The site on this target, a beta-ketoacyl synthase N-terminal domain-containing protein from Cytophagales, poses a mixed chemical problem. A binder must cover nonpolar side chains, satisfy exposed strand backbone and accommodate charges of both signs, including an arginine directly beside an aspartate. All structures and binding outcomes here come from computation, not from experiment.

Target sequence: MATNTLVIVTGYGSITPKPWRKAYLNSSEENASQRFIKEHPGVRDTSVVSISFDDEFSIGARGEISTN

Starting antibody Fv: VH: EVQLLESGGGLVQPGGSLRLSCAASGFTGDNYTLSWVRQAPGKGLEWVSSIYVEFGLTYYADSVKGRFTISRDNSKNTLYLQMNSLRAEDTAVYYCARFYFGYDAPSNSIVVWGQGTTVTVSS VL: QAVLTQPASLSASPGASASLTCTLRSGISVGVKQIYWYQQKPGSPPQYLLRYDIYNEKQQGSGVPSRFSGSKDASANAGILLISGLQSEDEADYYCMIQHSNRLVFGGGTKLTVL

Here is the predicted structure of the unmutated complex.
């Protein structure tokens, strides 16, 4: 089975007041971060997590993520 | 104000188990990690494990993966580290730490370290 | 290849300035990372000093003197901690840290001697 990676970048502190989040499928952390910052001018801080999965993962009622 | 206090350290033989606790107060929101960082005698800081609170995702250093389990009890505001199959190289002071990513936290809450609890793994 | 590289030691005189570097591995751009700095004295836990954001602006820790500053140096792919007006109590170990690949990654630390 092919393993997929979802890279999730969360941005904090920007000219707009809301945090922004975007997921990138099978991307490097560096490429995802560079793209995110370019797409969201003014973002001052990011956090980056990644998950690995075959074809599914669970999202709980409060947004928590789990993989096998 | 955010405060962290570790407990549960002690002397244990190789192959043994310990559970570390970190009592936390003053945390709000979910825009942070709760982490364990250790320091062997005379050595630098080594990241052990983190929970990314927003997603509930947990991650481990390769040196402890499969042996250590990080968990959180939100009702008691407590972070845990279950350490199994302990080895001599796990001997260290274990710090609990909270790393906040946002820009709206007070300056004394951006990064908070506990006092540390000592784990000694020795025959 | 280490993710973060710090010189093992640095010496400087009281009243002078010290510049502590934290160099990121090739393939990890300082421009997309927040760099955190910590001070640690013997027998004590680390203390948060400050961090520098994507726009190279500082968030100082509570009670940290303004003589602690720094920047990012894009051409060197490094974070810089600058301590001006060195005092004897600044003698300590200094660590940098970034969030990378799901991990919190620490540099090896720099022992600053003030003499």
């Amino acid at each position: 089975m092919a393993t997929n990676t979802l890279v999730i970048v969360t941005g904090y502190g920007s000219i707009t007041p809301k945090p922004w989040r975007k997921a990138y499928l099978n991307s490097s952390e560096e490429n995802a971060s560079q793209r995110f910052i370019k797409e969201h001018p003014g973002v001052r801080d990011t956090s980056v997590v990644s998950i690995s999965f075959d074809d599914e993962f669970s999202i709980g009622a409060r947004g928590e993520i789990s993989t096998n | 104000e955010v405060q962290l206090l570790e407990s549960g350290g002690g002397l244990v033989q190789p192959g043994g188990s310990l559970r570390l606790s970190c009592a936390a107060s003053g945390f709000t929101g979910d825009n942070y990690t709760l982490s364990w960082v250790r320091q062997a005698p005379g050595k630098g800081l080594e990241w052990v494990s983190s929970i990314y609170v927003e997603f509930g995702l947990t991650y481990y250093a390769d040196s402890v993966k499969g042996r250590f389990t990080i968990s959180r009890d939100n009702s008691k505001n407590t972070l845990y580290l279950q350490m199994n199959s302990l080895r001599a190289e796990d001997t260290a002071v274990y710090y609990c730490a909270r790393f906040y990513f946002g820009y709206d936290a007070p300056s004394n809450s951006i990064v908070v370290w506990g006092q540390g609890t000592t784990v000694t793994v020795s025959s | 290849q280490a993710v973060l590289t710090q010189p093992a030691s640095l010496s400087a005189s009281p009243g002078a300035s010290a510049s502590l570097t934290c160099t990121l591995r090739s393939g990890i751009s300082v421009g997309v990372k927040q760099i955190y700095w910590y001070q640690q004295k013997p027998g004590s836990p680390p203390q948060y000093l400050l961090r520098y954001d994507i726009y190279n602006e500082k968030q100082q820790g509570s009670g940290v003197p303004s003589r602690f500053s720094g920047s990012k140096d894009a051409s060197a792919n490094a974070g810089i901690l600058l301590i001006s007006g060195l005092q004897s109590e600044d003698e300590a170990d200094y660590y940098c840290m970034i969030q990378h690949s799901n991990r919190l990654v620490f540099g090896g630390g720099t022992k600053l001697t003030v003499l």

Numbering is sequential along each chain. Binder residues carry HC (heavy chain) or LC (light chain), and unprefixed residues belong to the target. Initially, CDR-H2 covers the strand residues V49, I51 and I65, CDR-L2 meets R44 and D45, and CDR-L1 lies along the helix from E29 to I37. Each step modifies the best design so far, the current lead, and its substitutions are carried forward only where stated.

In step 1, LC V32→Q + LC E57→Q is expected to be a weaker binder than the starting design. LC Q32 still touches Q34 and I37 but leaves S33, while LC Q57 rests against R44 without the former salt bridge. The LC K33 salt bridge to E29 also disappears, although LC N102 gains hydrogen bonds there. Lost charge pairing and poorer helix packing may both contribute.

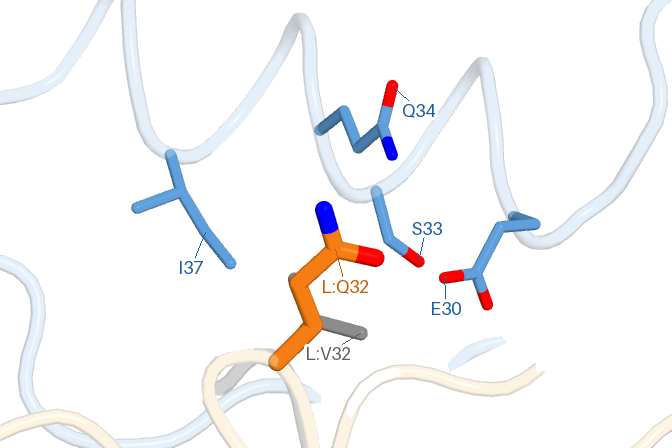
LC V32→Q near target S33, Q34 and I37, with the old side chain gray, the new one orange and target residues blue. Only one of the repeated predictions is pictured each time, with dashes for its possible hydrogen bonds; a bond that most other predictions lack is treated as absent in the text.

Step 2, HC Y103→A + LC S101→D, also gives a predicted weaker binder. The tyrosine lies against R44 and D45 in the current lead, and the serine hydrogen-bonds to E29. The variant cannot be placed reliably, so lost aromatic packing and repulsion between the new aspartate and E29 remain conjectures.

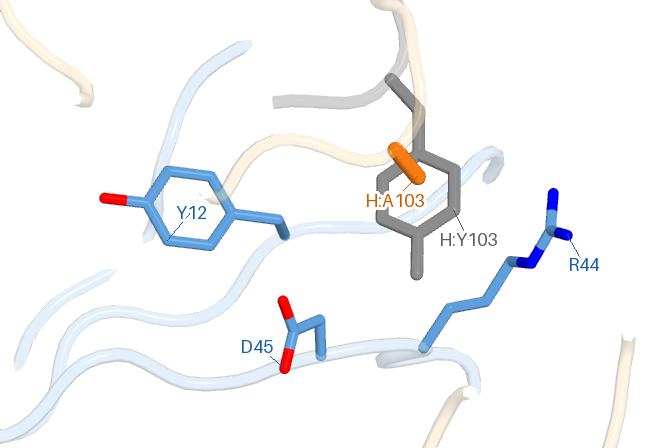
HC Y103→A with target Y12, R44 and D45.

A weaker binder is expected from HC Y59→N + LC V32→F in step 3. The shorter HC N59 loses the hydrogen bond to the S50 backbone, and nearby HC Y52 and HC L57 lose their contacts with V49 and I51, respectively. LC F32, like the earlier glutamine, misses S33, suggesting that compact valine fits the helix better, though neither step isolates it.

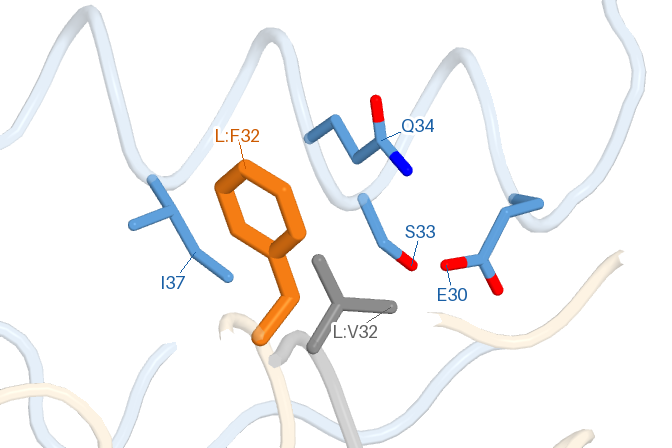
LC V32→F beside target S33, Q34 and I37.

Step 4 introduces LC Y55→N, which is expected to make a stronger binder and becomes the current lead. Tyrosine spans G42, V43 and R44 and hydrogen-bonds to the G42 backbone, whereas asparagine touches only R44. Meanwhile, LC I54 reaches T46 and LC S29 adds a hydrogen bond to E30. The smaller residue may let the light-chain loops settle more favorably.

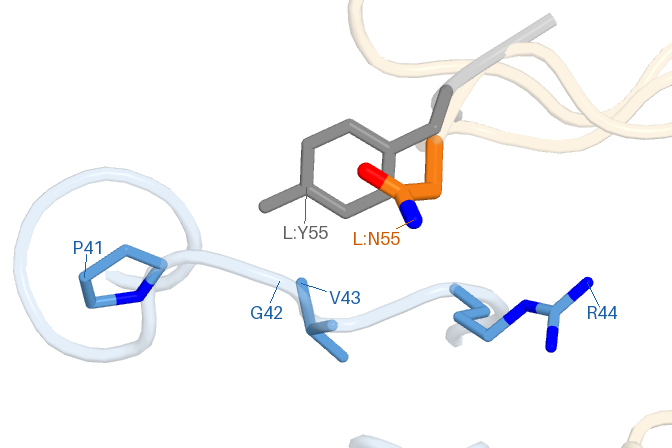
LC Y55→N with target G42, V43 and R44.

With HC F55→W, step 5 is predicted to yield a weaker binder. Both rings contact R21, V49 and I65, and both residues make a main-chain hydrogen bond with I65. Tryptophan also reaches I8, so the contacts do not explain the decline. Its larger ring may simply fit less comfortably.

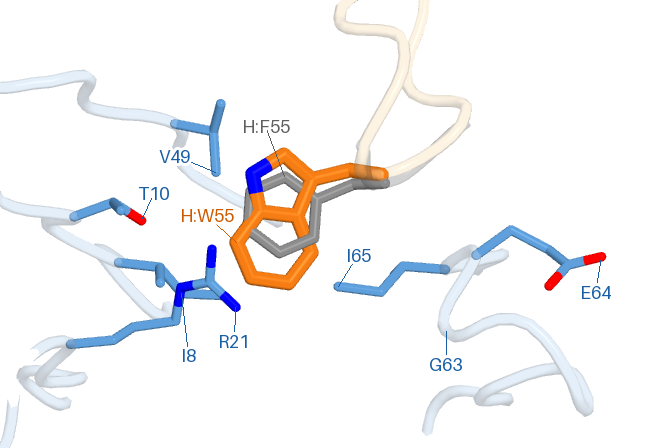
HC F55→W among target I8, R21, V49 and I65.

The step 6 variant, HC N108→D + LC I54→V, is expected to be a stronger binder, and both substitutions are retained. Valine preserves the I37 contact and the main-chain hydrogen bond with R44, but its packing shifts from D45 and T46 to V43 and R44. LC Q34 gains packing and a hydrogen bond at T46, and LC N55 reaches G42. HC position 108 has no persistent target contact in either form, yet an indirect contribution cannot be excluded.

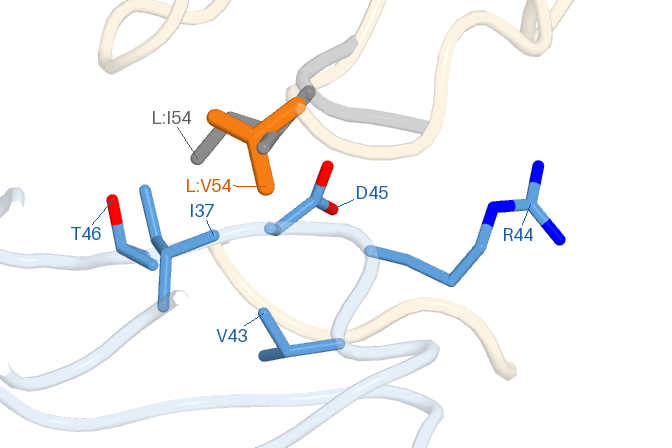
LC I54→V with target I37, V43, R44, D45 and T46.

In step 7, HC Y59→H + LC K33→R is expected to be a comparable binder, leaving the current lead in place. Arginine keeps the E29 salt bridge and adds one to E30, while histidine loses the S50 backbone hydrogen bond and only grazes the strand. The LC S29 side-chain bond to E30 and LC Q34 packing on T46 also lapse. Gains and losses may cancel.

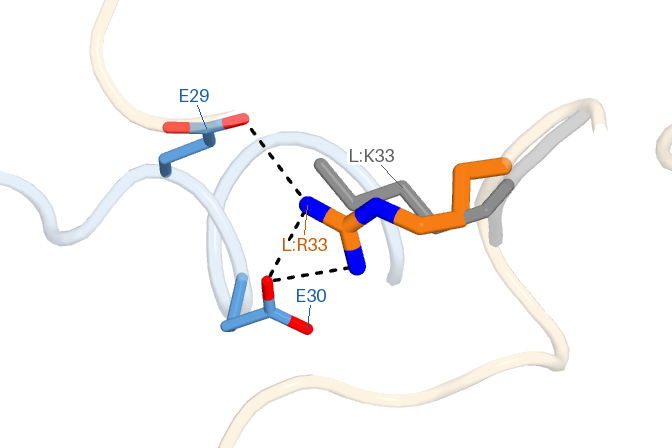
LC K33→R beside target E29 and E30.

LC G31→K, in step 8, makes a predicted weaker binder. Either residue only brushes I37. LC S29 loses its side-chain bond to E30, but that also happens in step 7 without a net penalty, so the contacts explain little. CDR-L1 may depend on the backbone freedom of glycine.

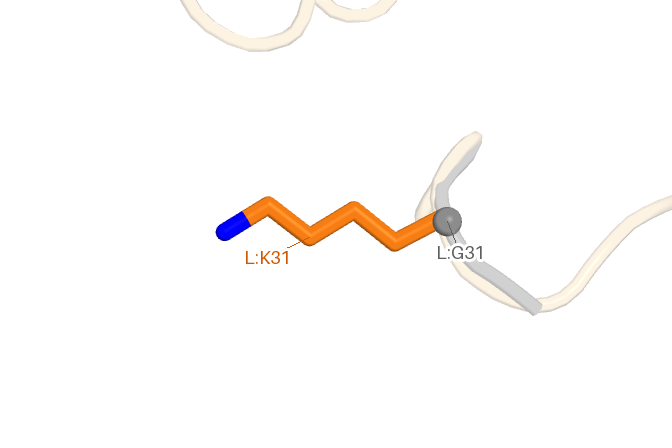
LC G31→K, with no target residue close enough to draw.

Step 9 combines HC F99→L + HC Y100→L, and the result, expected to be a stronger binder, becomes the current lead. Neither aromatic residue steadily contacts the target, and of the leucines only HC L100 skims D45. LC Q34 loses its packing on T46. Direct contacts do not account for the gain, which might arise from the shape of CDR-H3.

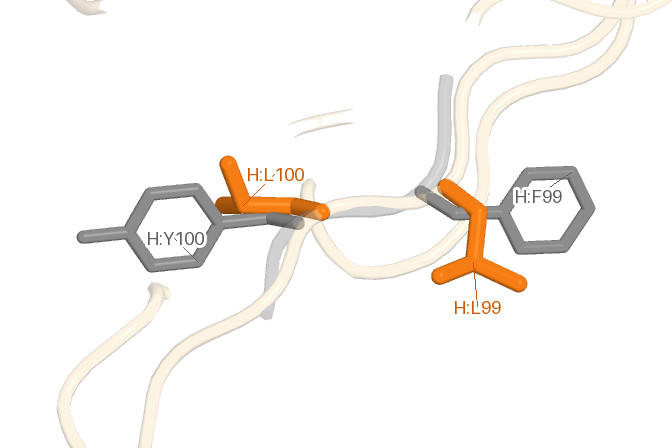
HC F99→L + HC Y100→L, with no target residue near enough to show.

For LC I28→D + LC S29→N in step 10, the prediction is a much weaker binder. Aspartate puts a negative charge near E30, where isoleucine makes only marginal contact. Asparagine gives up the serine's hydrogen bonds to E30 and Q34, including the one made through its backbone. Repulsion and lost anchoring probably compound each other.

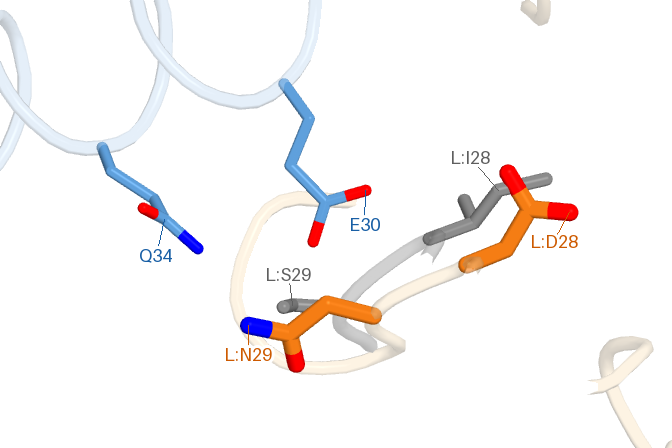
LC I28→D + LC S29→N near target E30 and Q34.

Step 11, LC H100→Q + LC S101→G, is likewise expected to produce a far weaker binder. LC position 100 stays at the fringe of E29, and glycine retains the serine's backbone hydrogen bond to that residue. Elsewhere, side-chain hydrogen bonds from LC N102 to S50 and from LC S29 to E30 are lost. Glycine may loosen CDR-L3.

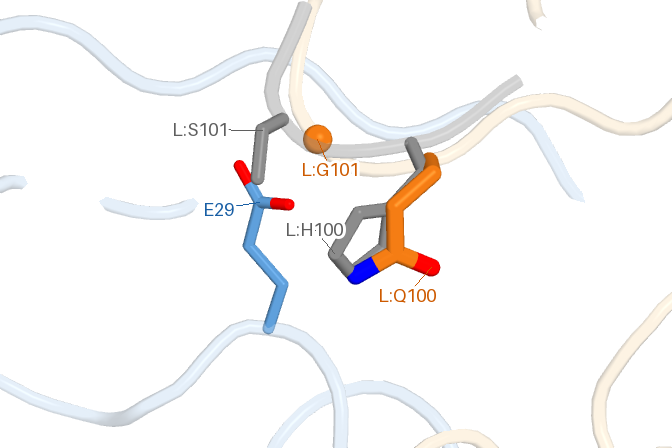
LC H100→Q + LC S101→G beside target E29.

HC N31→D + LC Q34→K is predicted to be a weaker binder in step 12. HC position 31 remains peripheral to Y12. Lysine forms a salt bridge with D45 and keeps the T46 backbone bond, but forfeits the glutamine's hydrogen bonds to both side chains. LC D53 also loses its R44 packing and sits near the like-charged D45. The neutral amide may suit this polar network better than an added charge.

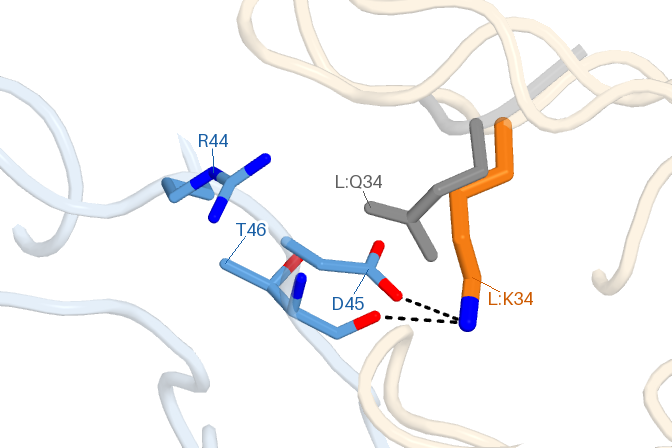
LC Q34→K with target R44, D45 and T46.

A much weaker binder is expected from step 13, HC Y103→F + LC S101→G. In the current lead the tyrosine lies against Y12, as does its replacement, and the backbone bond to E29 persists. Only the LC S29 side-chain bond to E30 is lost, too little to explain the drop. The glycine shared with step 11 is a plausible cause, but it is not tested alone.

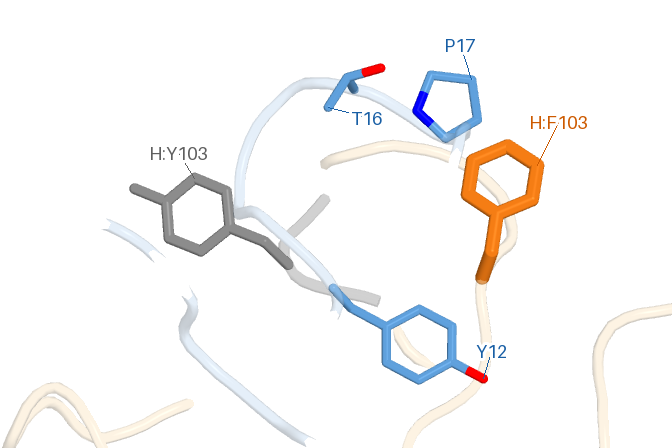
HC Y103→F near target Y12, T16 and P17, with the old binder laid onto the new pose.

Step 14 pairs LC G27→K + LC K33→N and gives an expected weaker binder. LC position 27 hardly engages E30 before or after. Asparagine cannot maintain the lysine's salt bridge to E29, and LC N55 loses its R44 contact. Removing a positive partner from the acidic end of the helix is a likely cost.

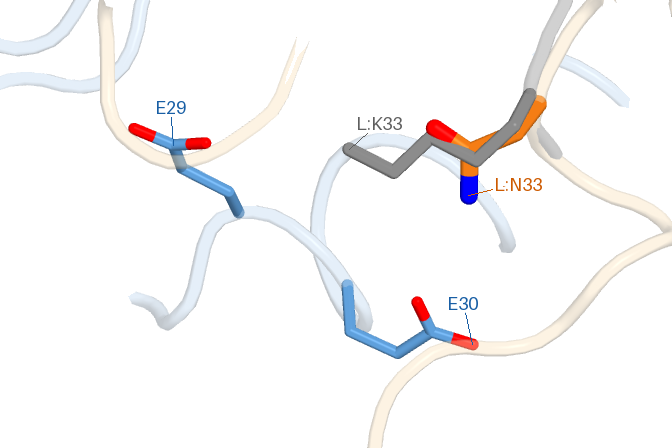
LC K33→N beside target E29 and E30.

In step 15, HC F55→S + LC E57→W is expected to be a far weaker binder. The phenylalanine covers I8, R21, V49 and I65 in the current lead, and the glutamate pairs with R44. No dependable pose emerges for the variant, plausibly because it removes a nonpolar anchor and a salt bridge together.

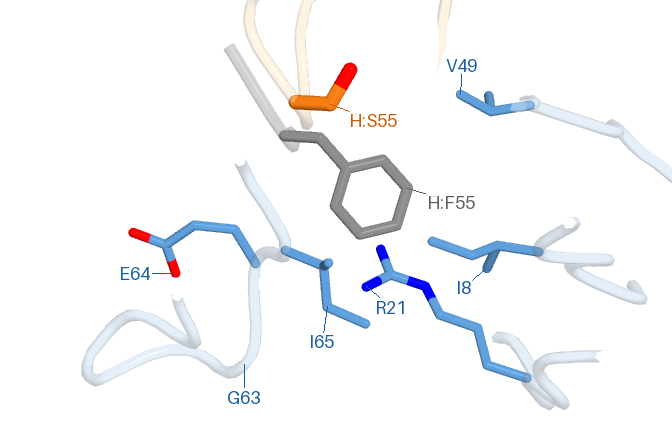
HC F55→S among target I8, R21, V49 and I65.

HC G102→W + LC K33→N, in step 16, yields a much weaker predicted binder. Tryptophan contacts Y12, but the glycine's backbone hydrogen bond to D45 is gone, and asparagine again loses the E29 salt bridge. The larger decline than in step 14 suggests that bulk at this point in CDR-H3 carries its own penalty.

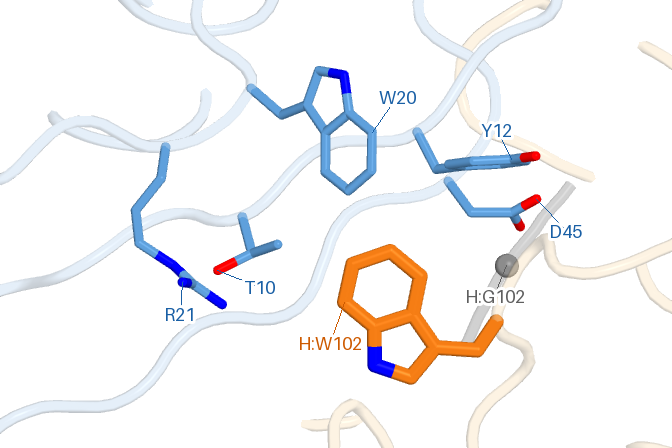
HC G102→W with target Y12, W20, R21 and D45.

The best design overall is the step 9 variant, which carries HC F99→L + HC Y100→L + HC N108→D + LC I54→V + LC Y55→N. It is expected to be a much stronger binder than the start, and its interface is modelled with confidence.

Final sequence: VH: EVQLLESGGGLVQPGGSLRLSCAASGFTGDNYTLSWVRQAPGKGLEWVSSIYVEFGLTYYADSVKGRFTISRDNSKNTLYLQMNSLRAEDTAVYYCARLLFGYDAPSDSIVVWGQGTTVTVSS VL: QAVLTQPASLSASPGASASLTCTLRSGISVGVKQIYWYQQKPGSPPQYLLRYDVNNEKQQGSGVPSRFSGSKDASANAGILLISGLQSEDEADYYCMIQHSNRLVFGGGTKLTVL

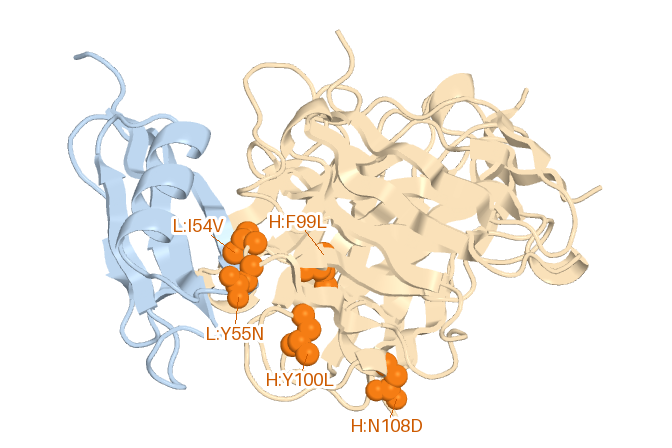
The final complex, with the target pale blue, the binder pale orange and side chains that differ from the start as orange spheres.

For this target, the predictions favor nonpolar cover over the strands, with phenylalanine at HC 55 flanked by HC Y52 and HC L57, and with HC F101 and HC Y103 against Y12. They favor complementary charges around that surface: lysine or arginine at LC 33 for E29, LC E57 for R44, LC R51 for D45 and HC E54 for R21, although the last two are never varied. Neutral polar residues at LC S29, LC Q34 and LC N102 supply hydrogen bonds to the helix and strand edge.

Compact side chains appear preferable where the loops meet the target closely, as at LC V32, LC V54 and LC N55, and the leucine pair at HC 99 and 100 is favored despite little direct contact. The predictions argue against tryptophan at HC 55 and lysine at LC 31. Paired substitutions also suggest avoiding an acid near E30, loss of the E29 or R44 salt bridges, bulk at HC 102 and glycine at LC 101.